Researcher: The target is glycerate kinase from Mycobacterium sp. Root135, possibly just one domain of it: MGCTEIVLALGGSVSTDGGAGMLHALGAMLHSLRGRPLTLGINAIGNAAYLDLAGLDPRVANTTFTVVADVTNPLLGPYGAATAFGPSKGATHAQVVILERRLRGWSELVNAATGTDMTLTPGAGAAGGTGFAAMAVLGANFRHLVTPANPIVLDNP

The starting binder is a nanobody: QVQLQESGGGLVQAGGSLRLSCAASGSFERIYVMGWYRQAPGKEREFVATIARSGRTDYADSVKGRFTISRDNAKNTVYLQMNSLKPEDTAVYYCAVIASLPDGGYSPGEYWGQGTQVTVSS

Structure prediction before any mutation:
């Protein structure tokens, strides 16, 4: 039998997809307005009408997920995944606007499928929004990894 | 359980207009997509139009520009405004929804109405 506890150590190398890739790998499925399953890709969220969670790996229900991240940013807004972290990943201003819109559309699909809204939850913006998907869909607990402040910086004015 | 009640069908002359309505009632948590399909005698049921909760729409090419789908999320009702009707539009029109039930853990299911006849005479 597999592990009953999984720790998601989220870093900055994850694409800014709001955790859609992770959920798809676990069996979640986006469907079009005509009910067709969508292949996951850059346009899937924009073309999707709903998220079907019935296909999630049944072991998810018996697994405790913990997200460990060094940021507490929300998914959306001026401190969200796209705006706060997009430029450091090479995104232009125009690309940040596109990413924010995609994340908002994604969050609406997830919120509808789960009946919750985790977009403002601390850590939802971690790892391109993977924190959001883990908390909203997998029921993950969030653990903020706080690195001690460097005292030399504080003592060197 | 979701119950769908279509209304607004009937007989109309070519070039005329009809407005179909479909009200969803019963036990549901959320209606994701509402839409219309139709079946003419001797033909397979075909897609007409759908609308998401967000208001985003899709139409079959054969009705684009003539039919307009809309929904009222507060009333859980979908409408199909059918203009410039042609004899080829004659069919039984079915309301369909994709919805989740409270006891289904938000898993979507597909639900259908009993249909309403639209007849377009020349």
């Amino acid at each position: 039998m597999g592990c009953t506890e999984i720790v998601l150590a989220l870093g900055g190398s994850v694409s800014t997809d709001g955790g859609a890739g992770m959920l798809h790998a676990l069996g979640a499925m986006l469907h079009s307005l005509r009910g067709r399953p969508l292949t996951l890709g850059i346009n899937a969220i924009g073309n999707a009408a709903y998220l079907d969670l019935a296909g999630l790996d049944p072991r998810v229900a018996n697994t405790t997920f913990t997200v460990v991240a060094d940021v507490t940013n929300p998914l959306l807004g001026p401190y969200g995944a796209a705006t706060a972290f997009g430029p450091s990943k090479g995104a232009t201003h125009a690309q940040v606007v596109i990413l924010e819109r995609r994340l908002r559309g994604w969050s609406e699909l997830v919120n509808a499928a789960t009946g919750t809204d985790m977009t403002l939850t601390p850590g939802a913006g971690a790892a391109g929004g993977t924190g959001f998907a883990a908390m909203a869909v997998l029921g993950a607990n969030f653990r903020h990894l706080v690195t001690p402040a460097n005292p030399i910086v504080l003592d060197n004015p | 359980q979701v119950q769908l009640q279509e209304s607004g069908g009937g007989l109309v002359q070519a070039g005329g207009s009809l407005r179909l309505s479909c009200a969803a009632s019963g036990s549901f948590e959320r209606i994701y997509v509402m839409g219309w399909y139709r079946q003419a005698p001797g033909k397979e049921r075909e897609f007409v139009a759908t609308i998401a909760r967000s208001g985003r729409t899709d139409y079959a090419d054969s009705v684009k520009g003539r039919f307009t789908i809309s929904r009222d999320n507060a009333k859980n009702t979908v409408y199909l405004q059918m203009n410039s009707l042609k004899p080829e539009d004659t069919a039984v029109y079915y309301c369909a929804v994709i919805a989740s039930l409270p006891d289904g853990g938000y898993s979507p299911g597909e639900y259908w109405g009993q249909g309403t006849q639209v007849t377009v005479s020349s």

Where does it sit?

Modeller: Its CDR2 lies against target L33, R34, N47 and A48, while CDR1 and CDR3 cover target Y50, D52 and the helical residues A112 and A113. Numbering is sequential along each chain, with no antibody scheme. Every structure and effect on binding described here is computed, not measured.

Researcher: What happens with T50I+S107D+P108G?

Modeller: Binder T50 rests against target L33 and hydrogen-bonds to its backbone, S107 grazes target A54, and P108 lies against target Y50 and D52. Predicted affinity decreases sharply, and the candidate has no reliable placement. Losing the threonine hydroxyl or the rigid proline ring could be responsible, but the swaps cannot be separated.

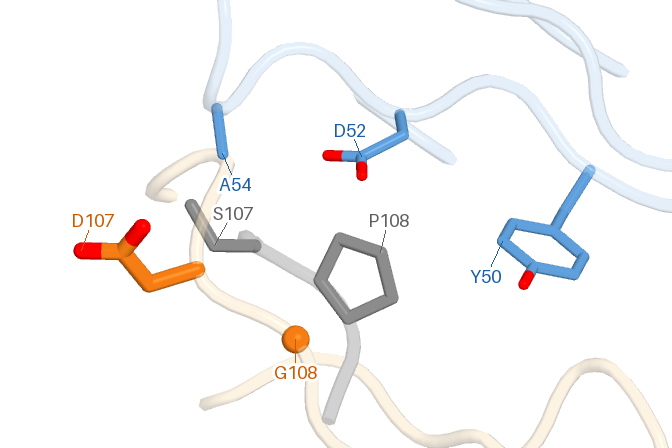
P108G and S107D overlaid on the earlier pose near target Y50, D52 and A54, with old side chains gray, new ones orange and target residues blue. The close-ups each come from a single predicted structure, whose polar contacts are dashed; the text counts only contacts that most of the models share.

Researcher: And Y32M+R56F+S107M, again from the start?

Modeller: Binder Y32 contacts target Y50 and A112, and S107 skims target A54. Binder R56 leans on target L33 and hydrogen-bonds to the backbone of target N47 and A48. There is a large decrease in predicted affinity. The pose is uncertain, though phenylalanine's inability to donate arginine's hydrogen bonds may contribute.

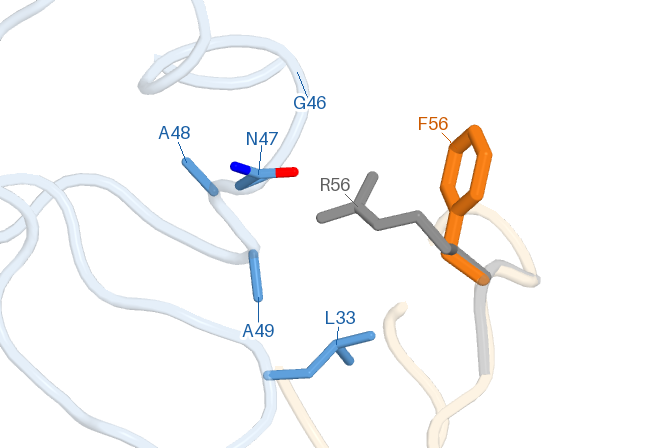
R56F overlaid on the earlier pose beside target L33, N47 and A48.

Researcher: What about R30N+S100R+Y106W?

Modeller: Binder R30 touches target A112 and bonds to its backbone, S100 has no stable partner, and Y106 sits against target A113. Predicted affinity increases greatly, making this the running best. Binder N30 keeps the backbone hydrogen bond, R100 adds one to the backbone of target A113, and W106 settles against target L53, A54 and T114. Arginine's reach and tryptophan's broader nonpolar face plausibly help, though the gain belongs to the swaps together.

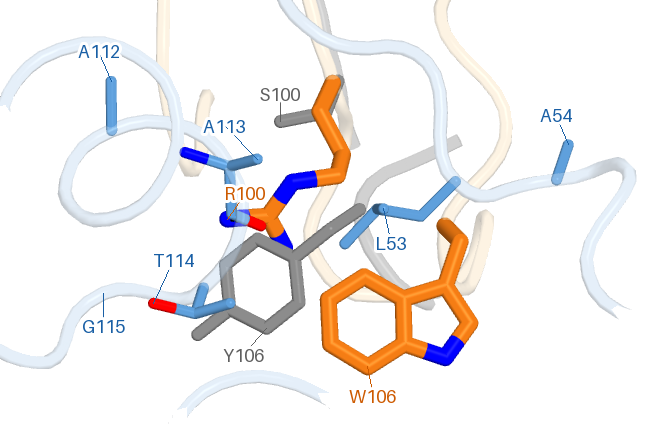
Y106W and S100R near target L53, A54, A113 and T114, with the old binder overlaid on the new pose.

Researcher: Building on that, how does T50I+Y59F+P108D fare?

Modeller: Binder T50 bonds to the backbone of target L33, Y59 brushes target R34, and P108 meets target Y50 and D52. Predicted affinity decreases steeply, leaving no dependable pose. Isoleucine lacks the bonding hydroxyl, and an aspartate near target D52 might be repelled.

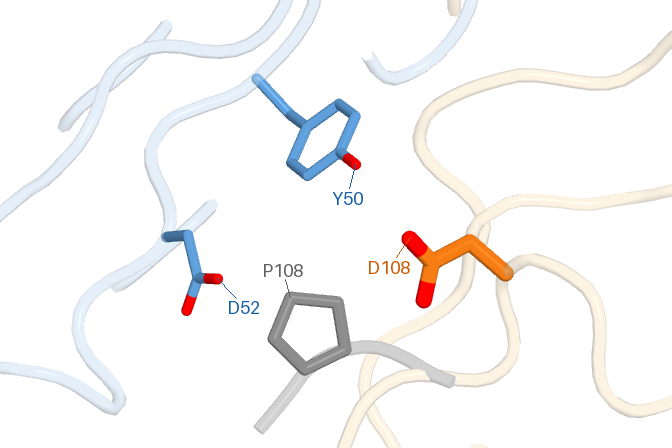
P108D overlaid on the earlier pose beside target Y50 and D52.

Researcher: What does R100I do alone?

Modeller: Binder R100 hydrogen-bonds to the backbone of target A113. With the swap, predicted affinity decreases greatly. Isoleucine finds no lasting contact, and binder W106 loses its contact with target T114. This suggests that arginine both anchors the loop and helps position the tryptophan.

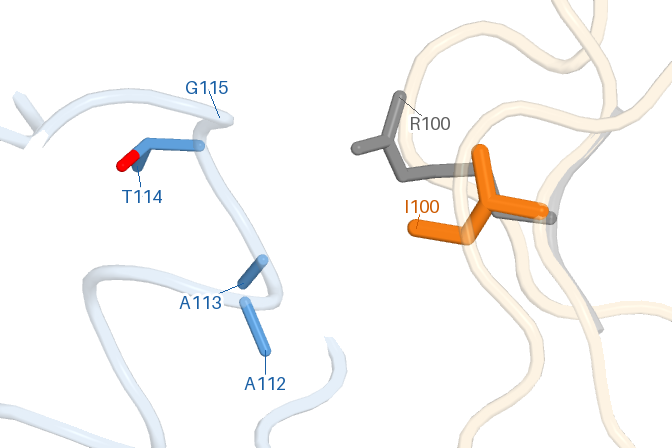
R100I beside target A112, A113, T114 and G115.

Researcher: And I51E?

Modeller: Binder I51 makes only glancing contact with target L33. Predicted affinity decreases sharply, and the candidate cannot be placed with confidence. So slight a contact hardly explains that. This position usually faces a nanobody's core, where a charge could unsettle CDR2.

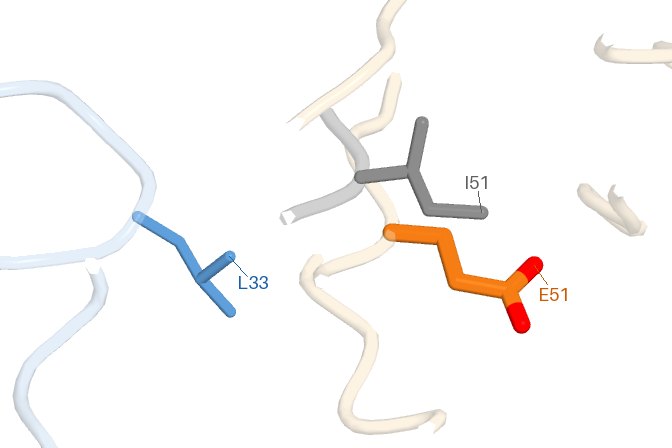
I51E near target L33.

Researcher: What comes of R56H+R100H+S107D?

Modeller: Binder R56 lies along target L33 and N47 and bonds to the backbone of target N47 and A48. Binder R100 bonds to target A113, while S107 grazes target A54. The decrease in predicted affinity is large. No trustworthy pose emerges, but histidine, shorter and mostly neutral, may be unable to reach the backbone oxygens that arginine does.

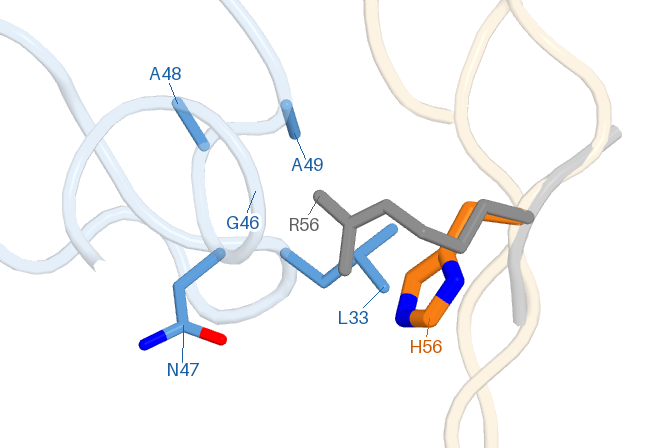
R56H overlaid on the earlier pose near target L33, N47 and A48.

Researcher: How about Y32W+A52I+R56Q?

Modeller: Binder Y32 rests on target Y50 and A112, A52 lightly meets target L33 and A49, and R56 engages target L33, N47 and A48. Predicted affinity decreases greatly, with the new contacts unresolved. The bulkier tryptophan and isoleucine could crowd the interface, while glutamine gives up arginine's length and charge.

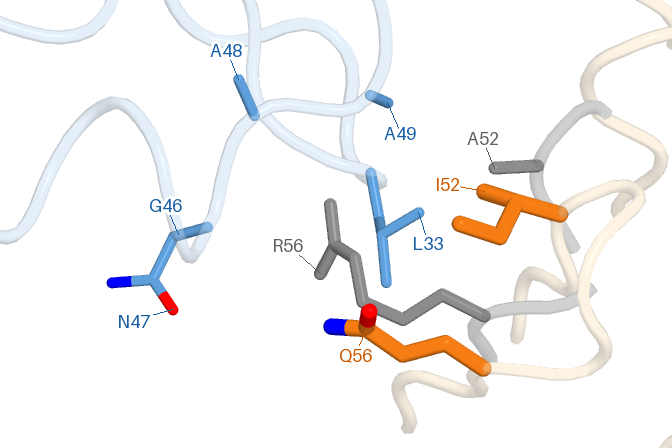
R56Q and A52I beside target L33, N47, A48 and A49.

Researcher: What happens with R100N?

Modeller: This replaces the binder arginine bonded to the backbone of target A113. Predicted affinity decreases steeply. Asparagine only skims that alanine and makes no hydrogen bond to it. Taken with the isoleucine result, this suggests that the position needs a donor with a long reach, and that polarity alone is insufficient.

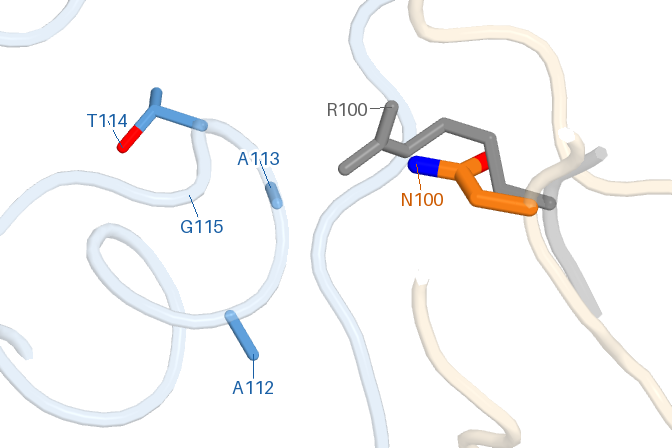
R100N beside target A112, A113, T114 and G115.

Researcher: And Y32R+T57S+I98V?

Modeller: Binder Y32 and I98 both press against target Y50, with Y32 also meeting target A112, and binder T57 just reaches target L33. This candidate shows a large decrease in predicted affinity and has no settled pose. Trading a ring for a charge while shortening the isoleucine may strip nonpolar cover from the target's tyrosine.

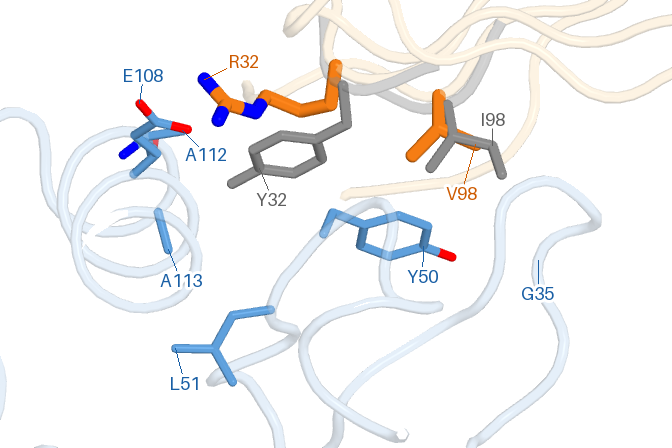
Y32R and I98V overlaid on the earlier pose near target Y50, A112 and A113.

Researcher: What about I51V+A52V+R53Y?

Modeller: Binder I51 and A52 brush target L33, A52 also brushes target A49, and R53 has no consistent partner. Predicted affinity decreases sharply, and the placement becomes unreliable. The old contacts are too faint to account for this, though a change in CDR2's shape is possible.

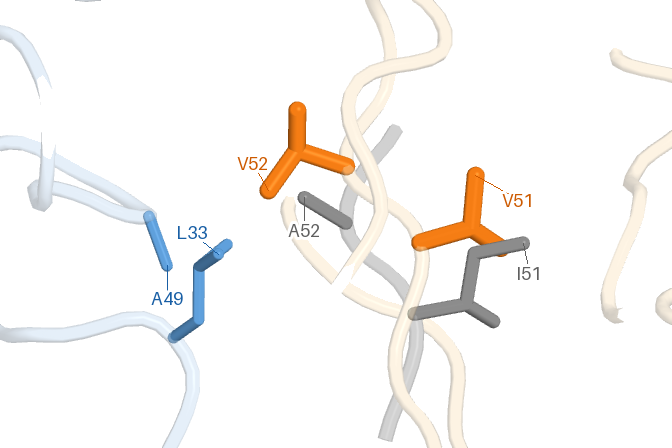
A52V and I51V near target L33 and A49.

Researcher: How does I51F fare?

Modeller: Binder I51 is in marginal contact with target L33. Here predicted affinity decreases. Phenylalanine makes no stable target contact itself. Binder R56 gains a hydrogen bond to the backbone of target G46, while R100 trades its bond to target A113 for simple packing. The larger ring may shift how the nanobody sits, at a net cost.

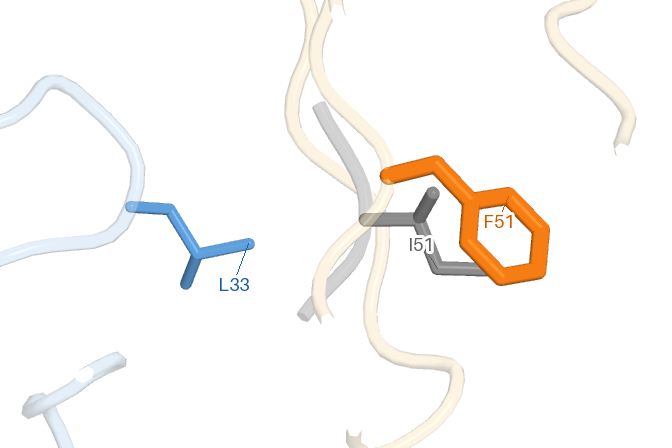
I51F near target L33.

Researcher: And T57V?

Modeller: Binder T57 grazes target L33. The swap decreases predicted affinity. Valine has much the same shape, with a methyl in place of the hydroxyl, and keeps the same light touch, so the contacts leave the loss unexplained.

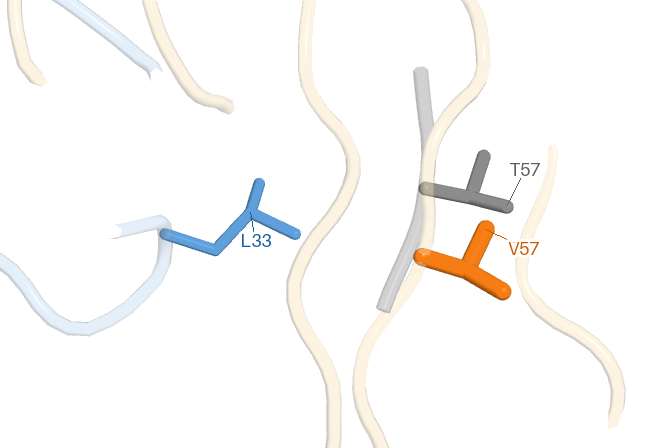
T57V near target L33.

Researcher: What does A52G do?

Modeller: Binder A52 lightly touches target L33 and A49. Predicted affinity increases, and this candidate becomes the running best. Glycine still skims target L33 but no longer A49, and binder D58 now nestles against target R34, its salt-bridge partner. Removing the methyl may let CDR2 settle more comfortably. That fits the losses with valine and isoleucine here, although both came with other swaps.

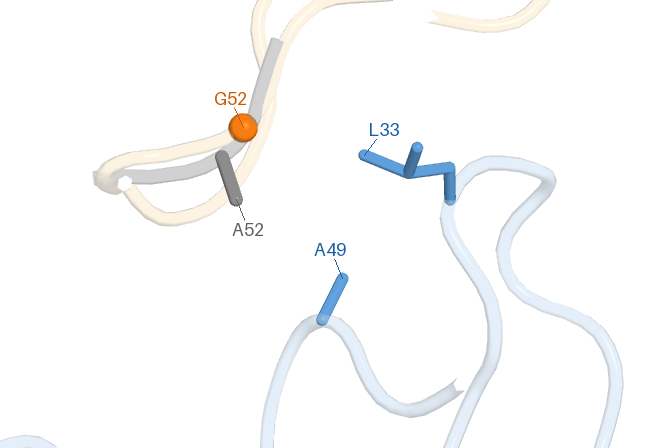
A52G near target L33 and A49.

Researcher: With that carried forward, what about E29A?

Modeller: Binder E29 has no persistent contact with the target. Predicted affinity is essentially unchanged, so the swap is not kept. Alanine finds no partner either, suggesting that this position contributes little to the interface.

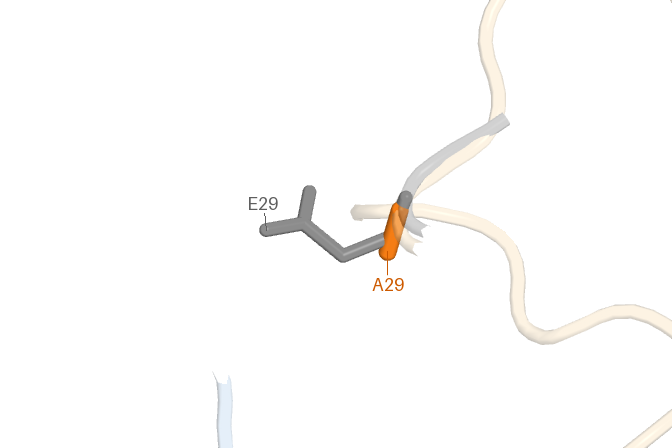
E29A, with no target residue close enough to be drawn.

Researcher: What comes of R53N+D58Y+R100I?

Modeller: In the running best, binder R53 brushes target A112, and D58 contacts target L33 and R34, forming a salt bridge with the latter. Binder R100 bonds to the backbone of target A112 and A113. Predicted affinity decreases greatly, with no credible pose. R100I is already costly alone in the previous running best, and losing the charge pair may add to the damage.

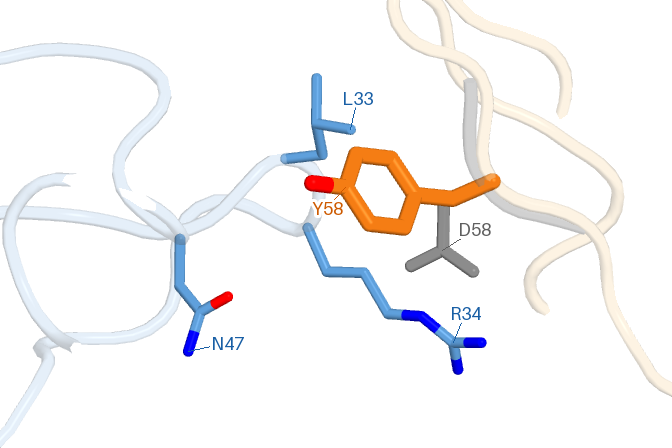
D58Y overlaid on the earlier pose beside target L33, R34 and N47.

Researcher: And E110R?

Modeller: Binder E110 makes no sustained target contact. Predicted affinity stays about level, and the running best stands. The arginine does hydrogen-bond to the backbone of target R34, but the cost of ordering a flexible side chain and shedding its water may cancel the benefit.

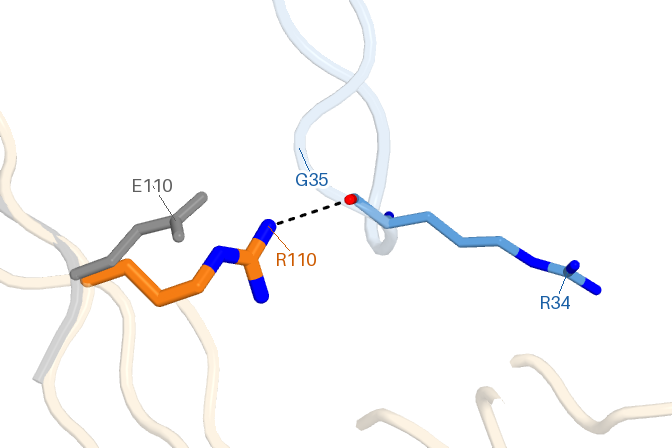
E110R beside target R34 and G35.

Researcher: Which design is best overall?

Modeller: The one carrying R30N+A52G+S100R+Y106W: QVQLQESGGGLVQAGGSLRLSCAASGSFENIYVMGWYRQAPGKEREFVATIGRSGRTDYADSVKGRFTISRDNAKNTVYLQMNSLKPEDTAVYYCAVIARLPDGGWSPGEYWGQGTQVTVSS

Its predicted affinity is far above the starting design's, although the modelled interface is only moderately confident.

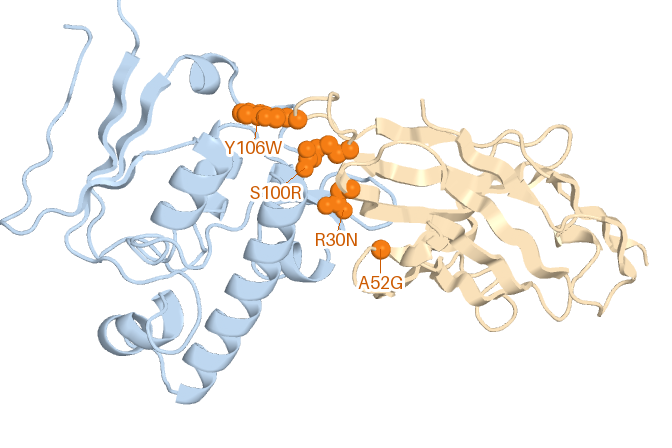
The whole final complex, with the target pale blue, the binder pale orange and side chains that differ from the start as orange spheres.

Researcher: So what does this target want from a binder?

Modeller: The predictions favor hydrogen-bond donors that reach its exposed backbone. Binder T50 serves target L33, R56 serves target N47 and A48, N30 and Y32 serve target A112, and R100 serves target A112 and A113. The evidence is clearest for the long arginine at binder position 100, where replacements are tested alone.

They also favor rings and nonpolar side chains around target Y50, supplied by binder Y32, V33, I98 and P108. Binder W106 offers a broad aromatic face, which ends up against target L53 and L56. Target R34 is met by an acid, binder D58, and a ring, binder F47. These preferences rest on modelled contacts and combined swaps, so they are less certain individually.

Within the binder's CDR2, the predictions favor isoleucine at 51, glycine at 52 and threonine at 57, even though each scarcely touches the target. They argue against an acid or a bulky ring at 51, shorter side chains at 100, and combinations that remove the backbone-bonding donors or thin the packing around target Y50.